The target is a dehydrogenase from Burkholderiales, or possibly one domain of it. The binding site combines a helix carrying Thr68, Tyr69, Glu71 and Arg72 with strands carrying Arg57, Val60, Phe61, Thr62, Trp64, Thr109, Phe111 and Phe131, plus Glu58 and Lys74 in loops.

The target's sequence is: MTTAIPRTPQAFNAASASAEEAAVCEPIEQYFRGHANDDVAFMRQAFLPTAHIESMREGVFTSWPRETYGERFKGTPAADEATRRRTIDWIDVHGNAACAKITLVHGATTFTDYFVLLKTAEGWKIANKAFHGQPT

The starting nanobody, our first lead, is: QVQLQESGGGLVQPGGSLRLSCIASGRTSSVFLMGWFRQVPGKERTFVSGISLNTGRTYYVNSVKGRFTISRDRAKNTVYLQMNSLKPEDTAVYYCAADSSEWDYFYWGQGTQVTVSS

Structure prediction before any mutation:
């Protein structure tokens, strides 16, 4: 019997998520709360202390340690928070490692985040974020 | 949008000093980091120094630590780079940059040439 291998992970559906997929969502939901509340405490819960937030923007590589990235969060939610949308597009989990794709519609910019995650003694944590932005 | 205006570049002898300034204007409330990149012909822009506008924490590439000092004047939306003990290797166009939480791009100044030679 031949089983087709999907070229991309299946779209995430919270109602049918496995227990392990649901566990991987926990740090991602903390990340969403960090943005929603503009609150660094949620970001610190979501990311490993060694995590970096990385991008290639206009040909320039940046790699912000979690602490540097966290300095953008001032406790003042965006004026347009009510219109912002955040979605887990898919999760792929194997053993103690996972990756995920996230879409953030934040006003005029839509970000795609790619996470790699690790299961630690304290639960799943985001080990790295790579992202790309585009006009909404 | 954010506009950045640099000043302070020039020609200096090795061991000399220059102070770069960058004034930010426009929609600056979302900018959380400002700083400096530099570029030599034929190479990518590379990070030099940055400062958090929210906390004042400073960042330096290893090659400039102890020689360059970044600072800010919050009232003027201005960032300064004091460059001491300049070396020929510091010769580059220096660009002021601003990083905002709202965009996938940096705001850039037009650049100011720093030349360190005898």
């Amino acid at each position: 019997m031949t089983t087709a291998i999907p070229r991309t992970p299946q779209a995430f559906n919270a109602a049918s998520a496995s227990a392990e997929e649901a566990a991987v969502c926990e740090p991602i939901e903390q990340y969403f709360r960090g943005h929603a509340n503009d609150d660094v405490a949620f970001m610190r819960q979501a990311f490993l202390p060694t995590a970096h937030i990385e991008s290639m923007r206009e040909g320039v590589f940046t790699s912000w340690p979690r602490e540097t990235y966290g300095e953008r969060f001032k406790g003042t939610p965006a004026a347009d928070e009510a219109t912002r949308r955040r979605t887990i597009d898919w999760i792929d989990v194997h053993g103690n490692a996972a990756c995920a794709k996230i879409t953030l519609v934040h006003g005029a910019t839509t970000f795609t985040d790619y996470f790699v995650l690790l299961k630690t003694a304290e639960g799943w944590k985001i080990a790295n974020k790579a992202f790309h932005g585009q006009p909404t | 949008q954010v506009q950045l205006q640099e000043s302070g570049g020039g020609l200096v002898q090795p061991g000399g000093s220059l102070r770069l300034s960058c004034i930010a204007s426009g929609r600056t409330s979302s900018v959380f980091l400002m700083g400096w990149f530099r570029q030599v012909p034929g190479k990518e822009r590379t990070f030099v120094s940055g400062i958090s506008l929210n906390t004042g924490r400073t960042y330096y590439v290893n090659s400039v630590k102890g020689r360059f000092t970044i600072s800010r004047d919050r009232a003027k939306n201005t960032v300064y780079l004091q460059m001491n003990s300049l070396k020929p290797e510091d010769t580059a166009v220096y660009y002021c940059a601003a990083d905002s939480s709202e965009w996938d791009y940096f705001y850039w100044g037009q650049g100011t040439q720093v030349t360190v030679s005898s």

Numbering runs sequentially along each chain, without an antibody scheme. Every structure and outcome here is computed rather than measured.

Is the variant with Ser52→Arg and Asp104→Ser worse at binding than the starting design? In CDR2, Ser52 hydrogen-bonds to target Glu71, while Asp104 in CDR3 rests against target Phe111 and Gly133. Yes, it is predicted to be far worse. No reliable bound arrangement emerges, so we cannot assign blame to either mutation.

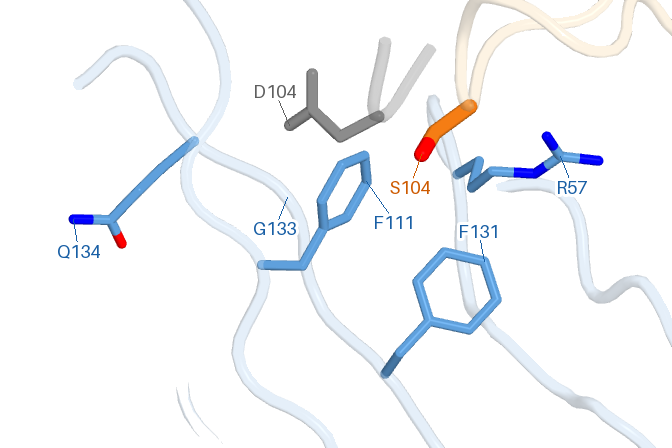
Asp104→Ser near target Arg57, Phe111 and Phe131, with the old side chain gray, the new one orange and target residues blue. Here and below, any dashes link polar atoms that lie close in one sampled model; the text counts only contacts that most of the models share.

What do Ser29→Gly and Arg57→Lys do to binding? The backbone of Ser29 in CDR1 hydrogen-bonds to target Lys74, and the binder's Arg57 in CDR2 forms a salt bridge with target Glu71. Predicted binding is essentially unchanged, and the lead stays. Glycine keeps the backbone bond, which needs no side chain. Lysine only grazes target Glu67 and Glu71, suggesting that the salt bridge is dispensable.

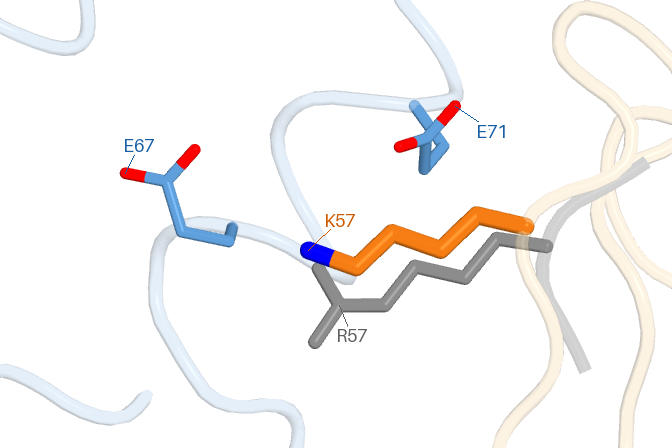
Binder Arg57→Lys beside target Glu67 and Glu71.

Would a variant with Phe32→Trp and Phe106→Ile bind less well? Phe32 in CDR1 lies against target Glu71 and Arg72, and Phe106 in CDR3 covers target Arg57, Val60 and Thr62. No, it is expected to bind better, and it becomes the current lead. Tryptophan keeps the old contacts and adds target Trp64 and Thr68, while isoleucine touches only target Arg57. The broader ring may fill the space between helix and strand, though either mutation could be responsible.

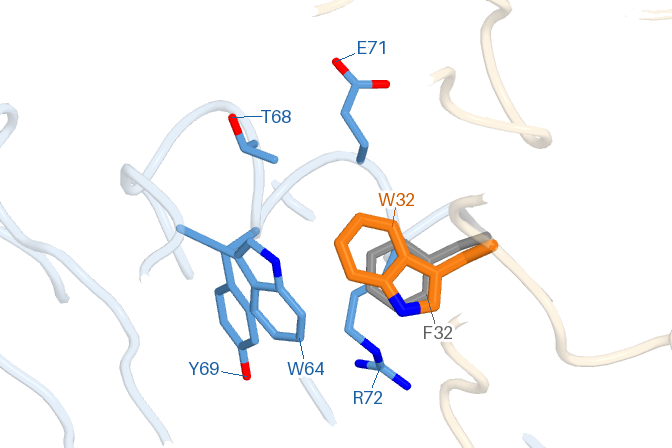
Phe32→Trp among target Trp64, Thr68, Glu71 and Arg72.

Suppose we introduce Asp99→Gly and Ser101→Gly into CDR3: what happens? Asp99 forms a salt bridge with target Arg57 and touches target Trp64, while Ser101 meets target Arg72. Predicted binding weakens sharply, and we keep the lead. The complex cannot be modelled with confidence. Losing the charge, loosening the loop with glycines, or both could explain this.

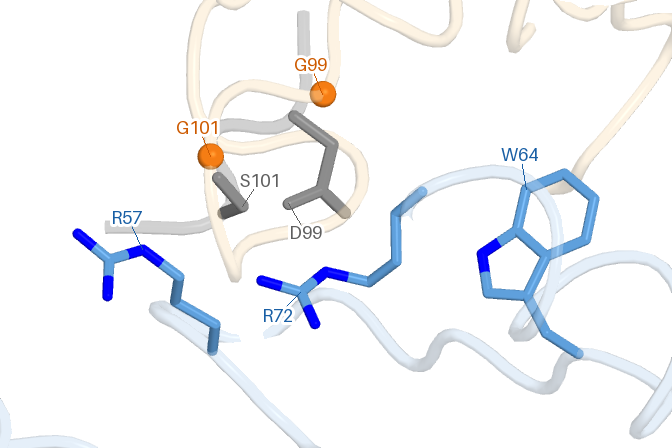
Asp99→Gly and Ser101→Gly near target Arg57, Trp64 and Arg72.

Is the Tyr105→Arg variant a poorer binder than the current lead? This CDR3 tyrosine only brushes target Arg57 and Glu58. No, it is predicted to be better, and we carry it forward. Arginine forms a salt bridge with Glu58, and framework residues Phe37, Arg45 and Phe47 gain contact with target Thr62, Val60 and Trp64, respectively. Pairing the charges plausibly helps settle the framework against the strand.

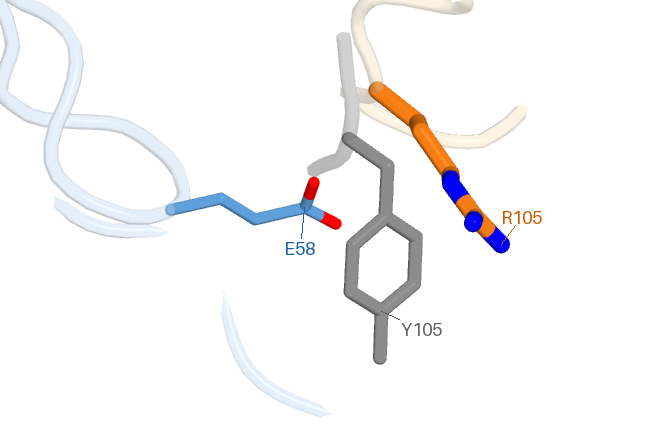
Tyr105→Arg beside target Glu58.

How do Leu33→Arg and Arg57→Asn affect binding? Leu33 in CDR1 sits against target Trp64, and the binder's Arg57 leans on target Glu71. They leave computed binding about the same, and neither is kept. Asparagine hydrogen-bonds to Glu71, while the new arginine hardly reaches target Trp64 and Thr68. CDR3 gains contacts as Trp32 and the framework lose some, so the changes may cancel.

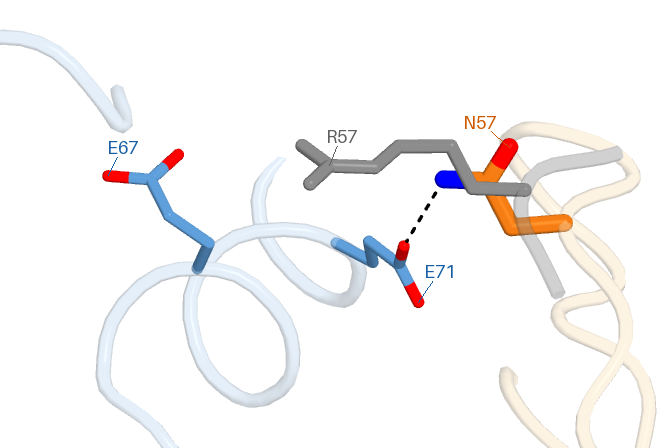
Binder Arg57→Asn near target Glu67 and Glu71.

Would Asn54→Tyr with Ile106→Leu weaken the hold on the target? Asn54 in CDR2 hydrogen-bonds to the backbone of target Glu71, and Ile106 touches target Arg57. No, this variant is expected to bind about as well, so the lead stands. Tyrosine trades the hydrogen bond for packing against target Arg72 and Lys74, perhaps an even exchange, and leucine keeps isoleucine's contact.

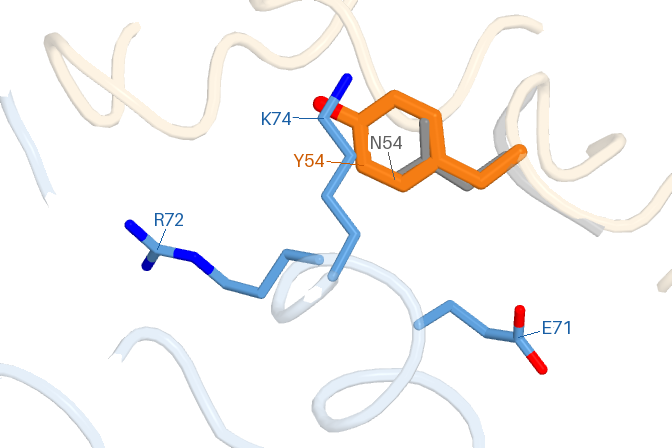
Asn54→Tyr beside target Glu71, Arg72 and Lys74.

What if we introduce Ser101→Thr? In the current lead, this CDR3 serine makes only glancing contact with target Arg72. Binding is predicted to improve, giving us a new lead. Threonine nestles against Arg72, probably because its extra methyl group closes a small gap.

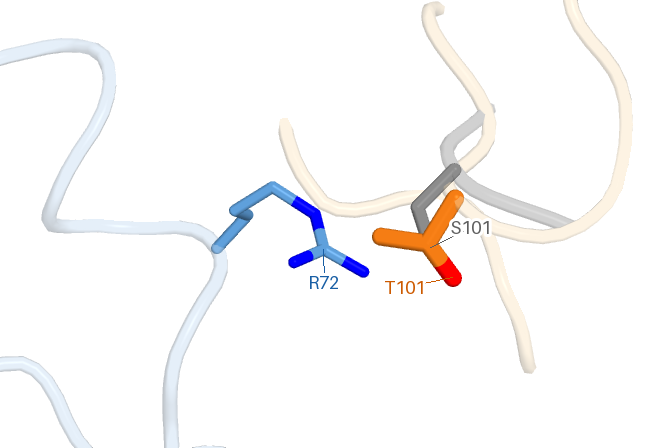
Ser101→Thr next to target Arg72.

Is the Asp99→Met variant worse at binding? Asp99 now has a salt bridge with target Arg57 and a hydrogen bond to target Trp64. Yes, it is predicted to be worse, and we set it aside. Methionine touches Trp64 but replaces neither polar interaction. Binder Trp32 also loses Trp64, and binder Arg105 loses its bridge to target Glu58, suggesting that the aspartate helps position other contacts.

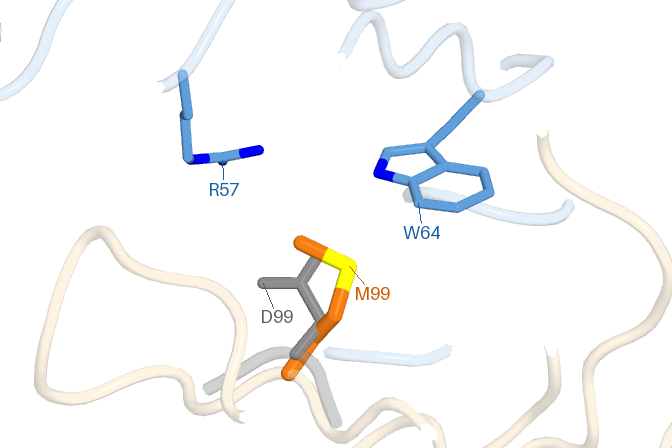
Asp99→Met near target Arg57 and Trp64.

What do Tyr59→His and Asp104→Glu do to binding? Tyr59 in CDR2 touches target Thr68 and hydrogen-bonds to target Glu71. Asp104 bridges to target Arg57, hydrogen-bonds to the backbone of target Gly133 and contacts target Phe111. Together they enhance predicted binding, and both enter the lead. Histidine retains the Thr68 contact and Glu71 bond, although binder Ser52 and Thr55 lose their own bonds to Glu71. Glutamate pairs with both target Arg57 and Arg72 and lies against Phe111 and Phe131. An acid suits this positive patch, but the credit cannot be divided.

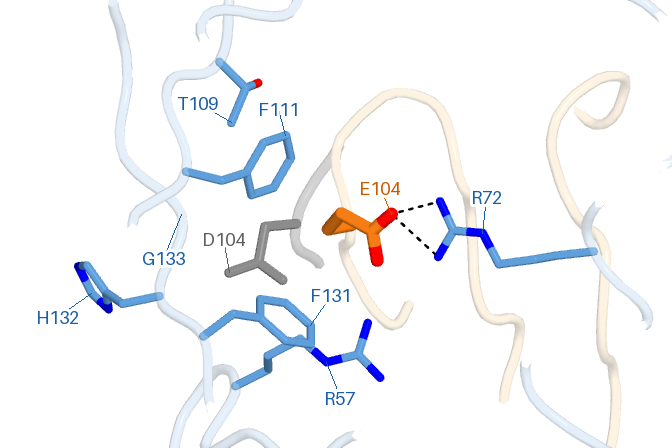
Asp104→Glu among target Arg57, Arg72, Phe111 and Phe131.

Would a variant with Glu102→Thr and Trp103→Tyr bind less well? In CDR3, Glu102 skims target Thr109, and Trp103 rests on target Ala108. No, it is expected to bind comparably, and the lead is unchanged. Threonine still only skims Thr109, and tyrosine grazes Thr109 and target Phe111. This stretch of the loop seems to contribute little directly.

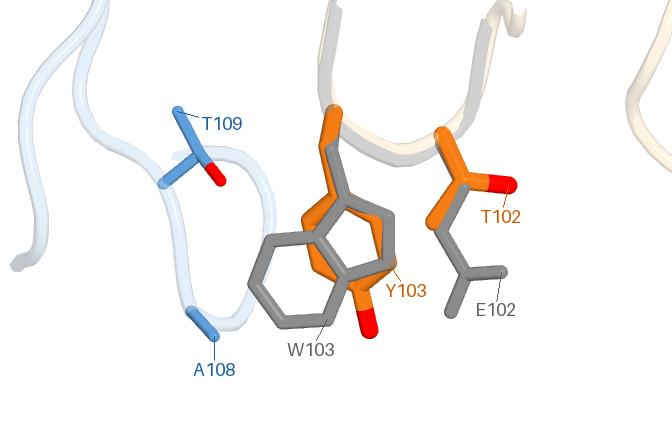
Glu102→Thr and Trp103→Tyr near target Ala108 and Thr109.

Suppose we make Trp103→Gly and Glu104→Asp: what follows? Trp103 touches target Ala108, while Glu104 engages target Arg57, Arg72, Phe111 and Phe131. Computed binding improves, and this becomes the current lead. Glycine scarcely meets the target. The restored aspartate keeps the Arg72 bridge, the phenylalanine contacts and a backbone hydrogen bond to Arg57, but loses the bridge to Arg57. These contacts do not explain the gain, though glycine might let the loop bend more comfortably.

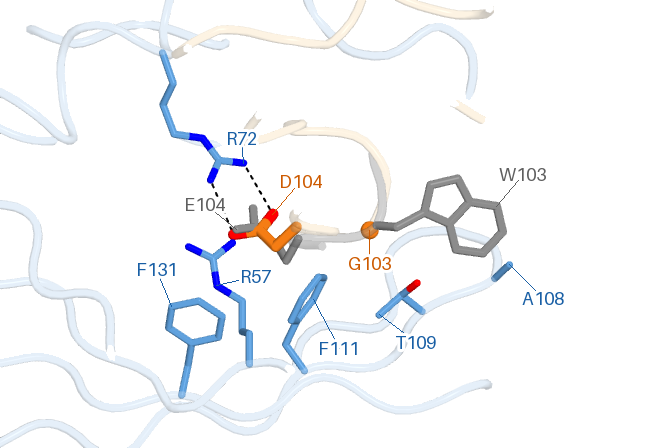
Trp103→Gly and Glu104→Asp near target Arg57, Arg72, Ala108, Phe111 and Phe131.

Is the Asp99→Thr variant worse than the current lead? Asp99 still bridges to target Arg57 and hydrogen-bonds to target Trp64. Yes, it is predicted to be far worse, so aspartate stays. Threonine merely rests on Trp64, and the bridges from binder Asp104 to target Arg72 and from binder Arg105 to target Glu58 disappear. As with methionine, a neutral side chain seems unable to organize this polar network.

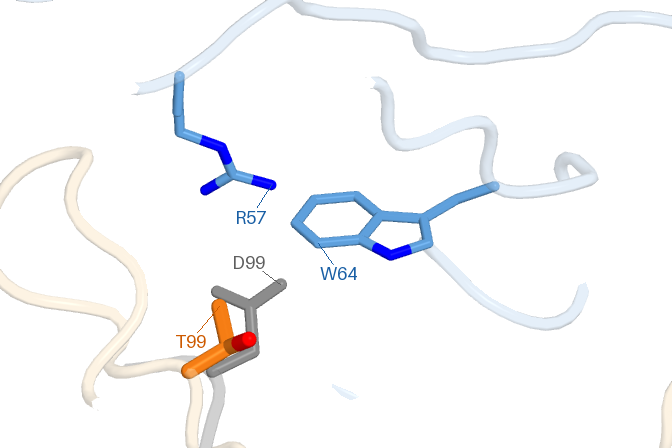
Asp99→Thr near target Arg57 and Trp64.

What does Ser52→Arg do on its own? Ser52 now sits against target Glu71. It severely impairs predicted binding and is dropped. Arginine gains a salt bridge with Glu71 and a hydrogen bond to target Thr68, yet the framework loses contacts with target Val60, Thr62 and Trp64. The long side chain probably levers the nanobody out of position, which could also account for the earlier pair containing it.

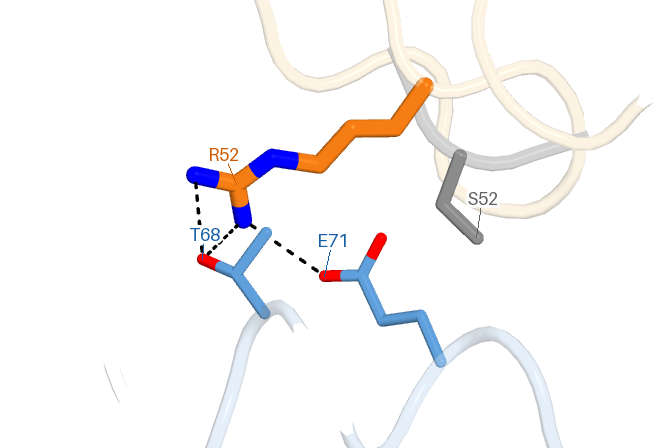
Ser52→Arg beside target Thr68 and Glu71.

Would the Ile106→Arg variant bind less well? Ile106 lies against target Arg57. Yes, it is expected to bind far less well, and the lead stays. Arginine hydrogen-bonds to target Thr62, but binder Leu33 and Phe47 lose target Trp64, and binder Phe37 loses Thr62. A positive charge beside target Arg57 is probably unwelcome where phenylalanine, isoleucine and leucine were accommodated.

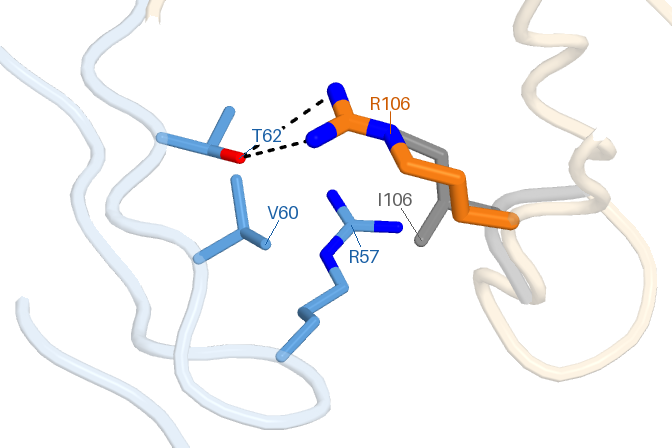
Ile106→Arg near target Arg57, Val60 and Thr62.

The best design overall carries Phe32→Trp, Tyr59→His, Ser101→Thr, Trp103→Gly and Tyr105→Arg. Its interface is confidently modelled, and it is predicted to bind far better than the start.

Its sequence is: QVQLQESGGGLVQPGGSLRLSCIASGRTSSVWLMGWFRQVPGKERTFVSGISLNTGRTHYVNSVKGRFTISRDRAKNTVYLQMNSLKPEDTAVYYCAADSTEGDRIYWGQGTQVTVSS

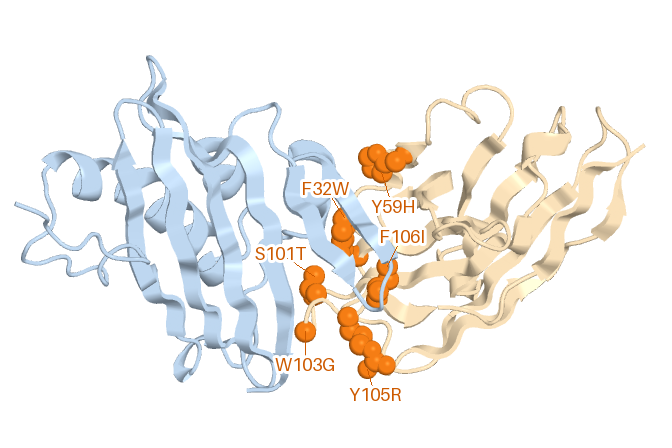
The final complex, with the target pale blue, the binder pale orange and side chains that differ from the start as orange spheres.

So what does this target want from a binder? The predictions favor matched charges in CDR3: Asp99 facing target Arg57 and Trp64, an acid at 104 near target Arg72, and Arg105 facing target Glu58. They favor Thr101 against target Arg72 and a nonpolar residue at 106. Less certainly, since they arrived in pairs, they favor a broad aromatic at 32, histidine at 59 and glycine at 103. Binder positions 29, 54, 57 and 102 appear more forgiving. The predictions argue against a neutral residue at 99 and against arginine at 52 or 106, where new polar bonds come at the expense of the framework's fit along the target strand bearing Val60, Thr62 and Trp64.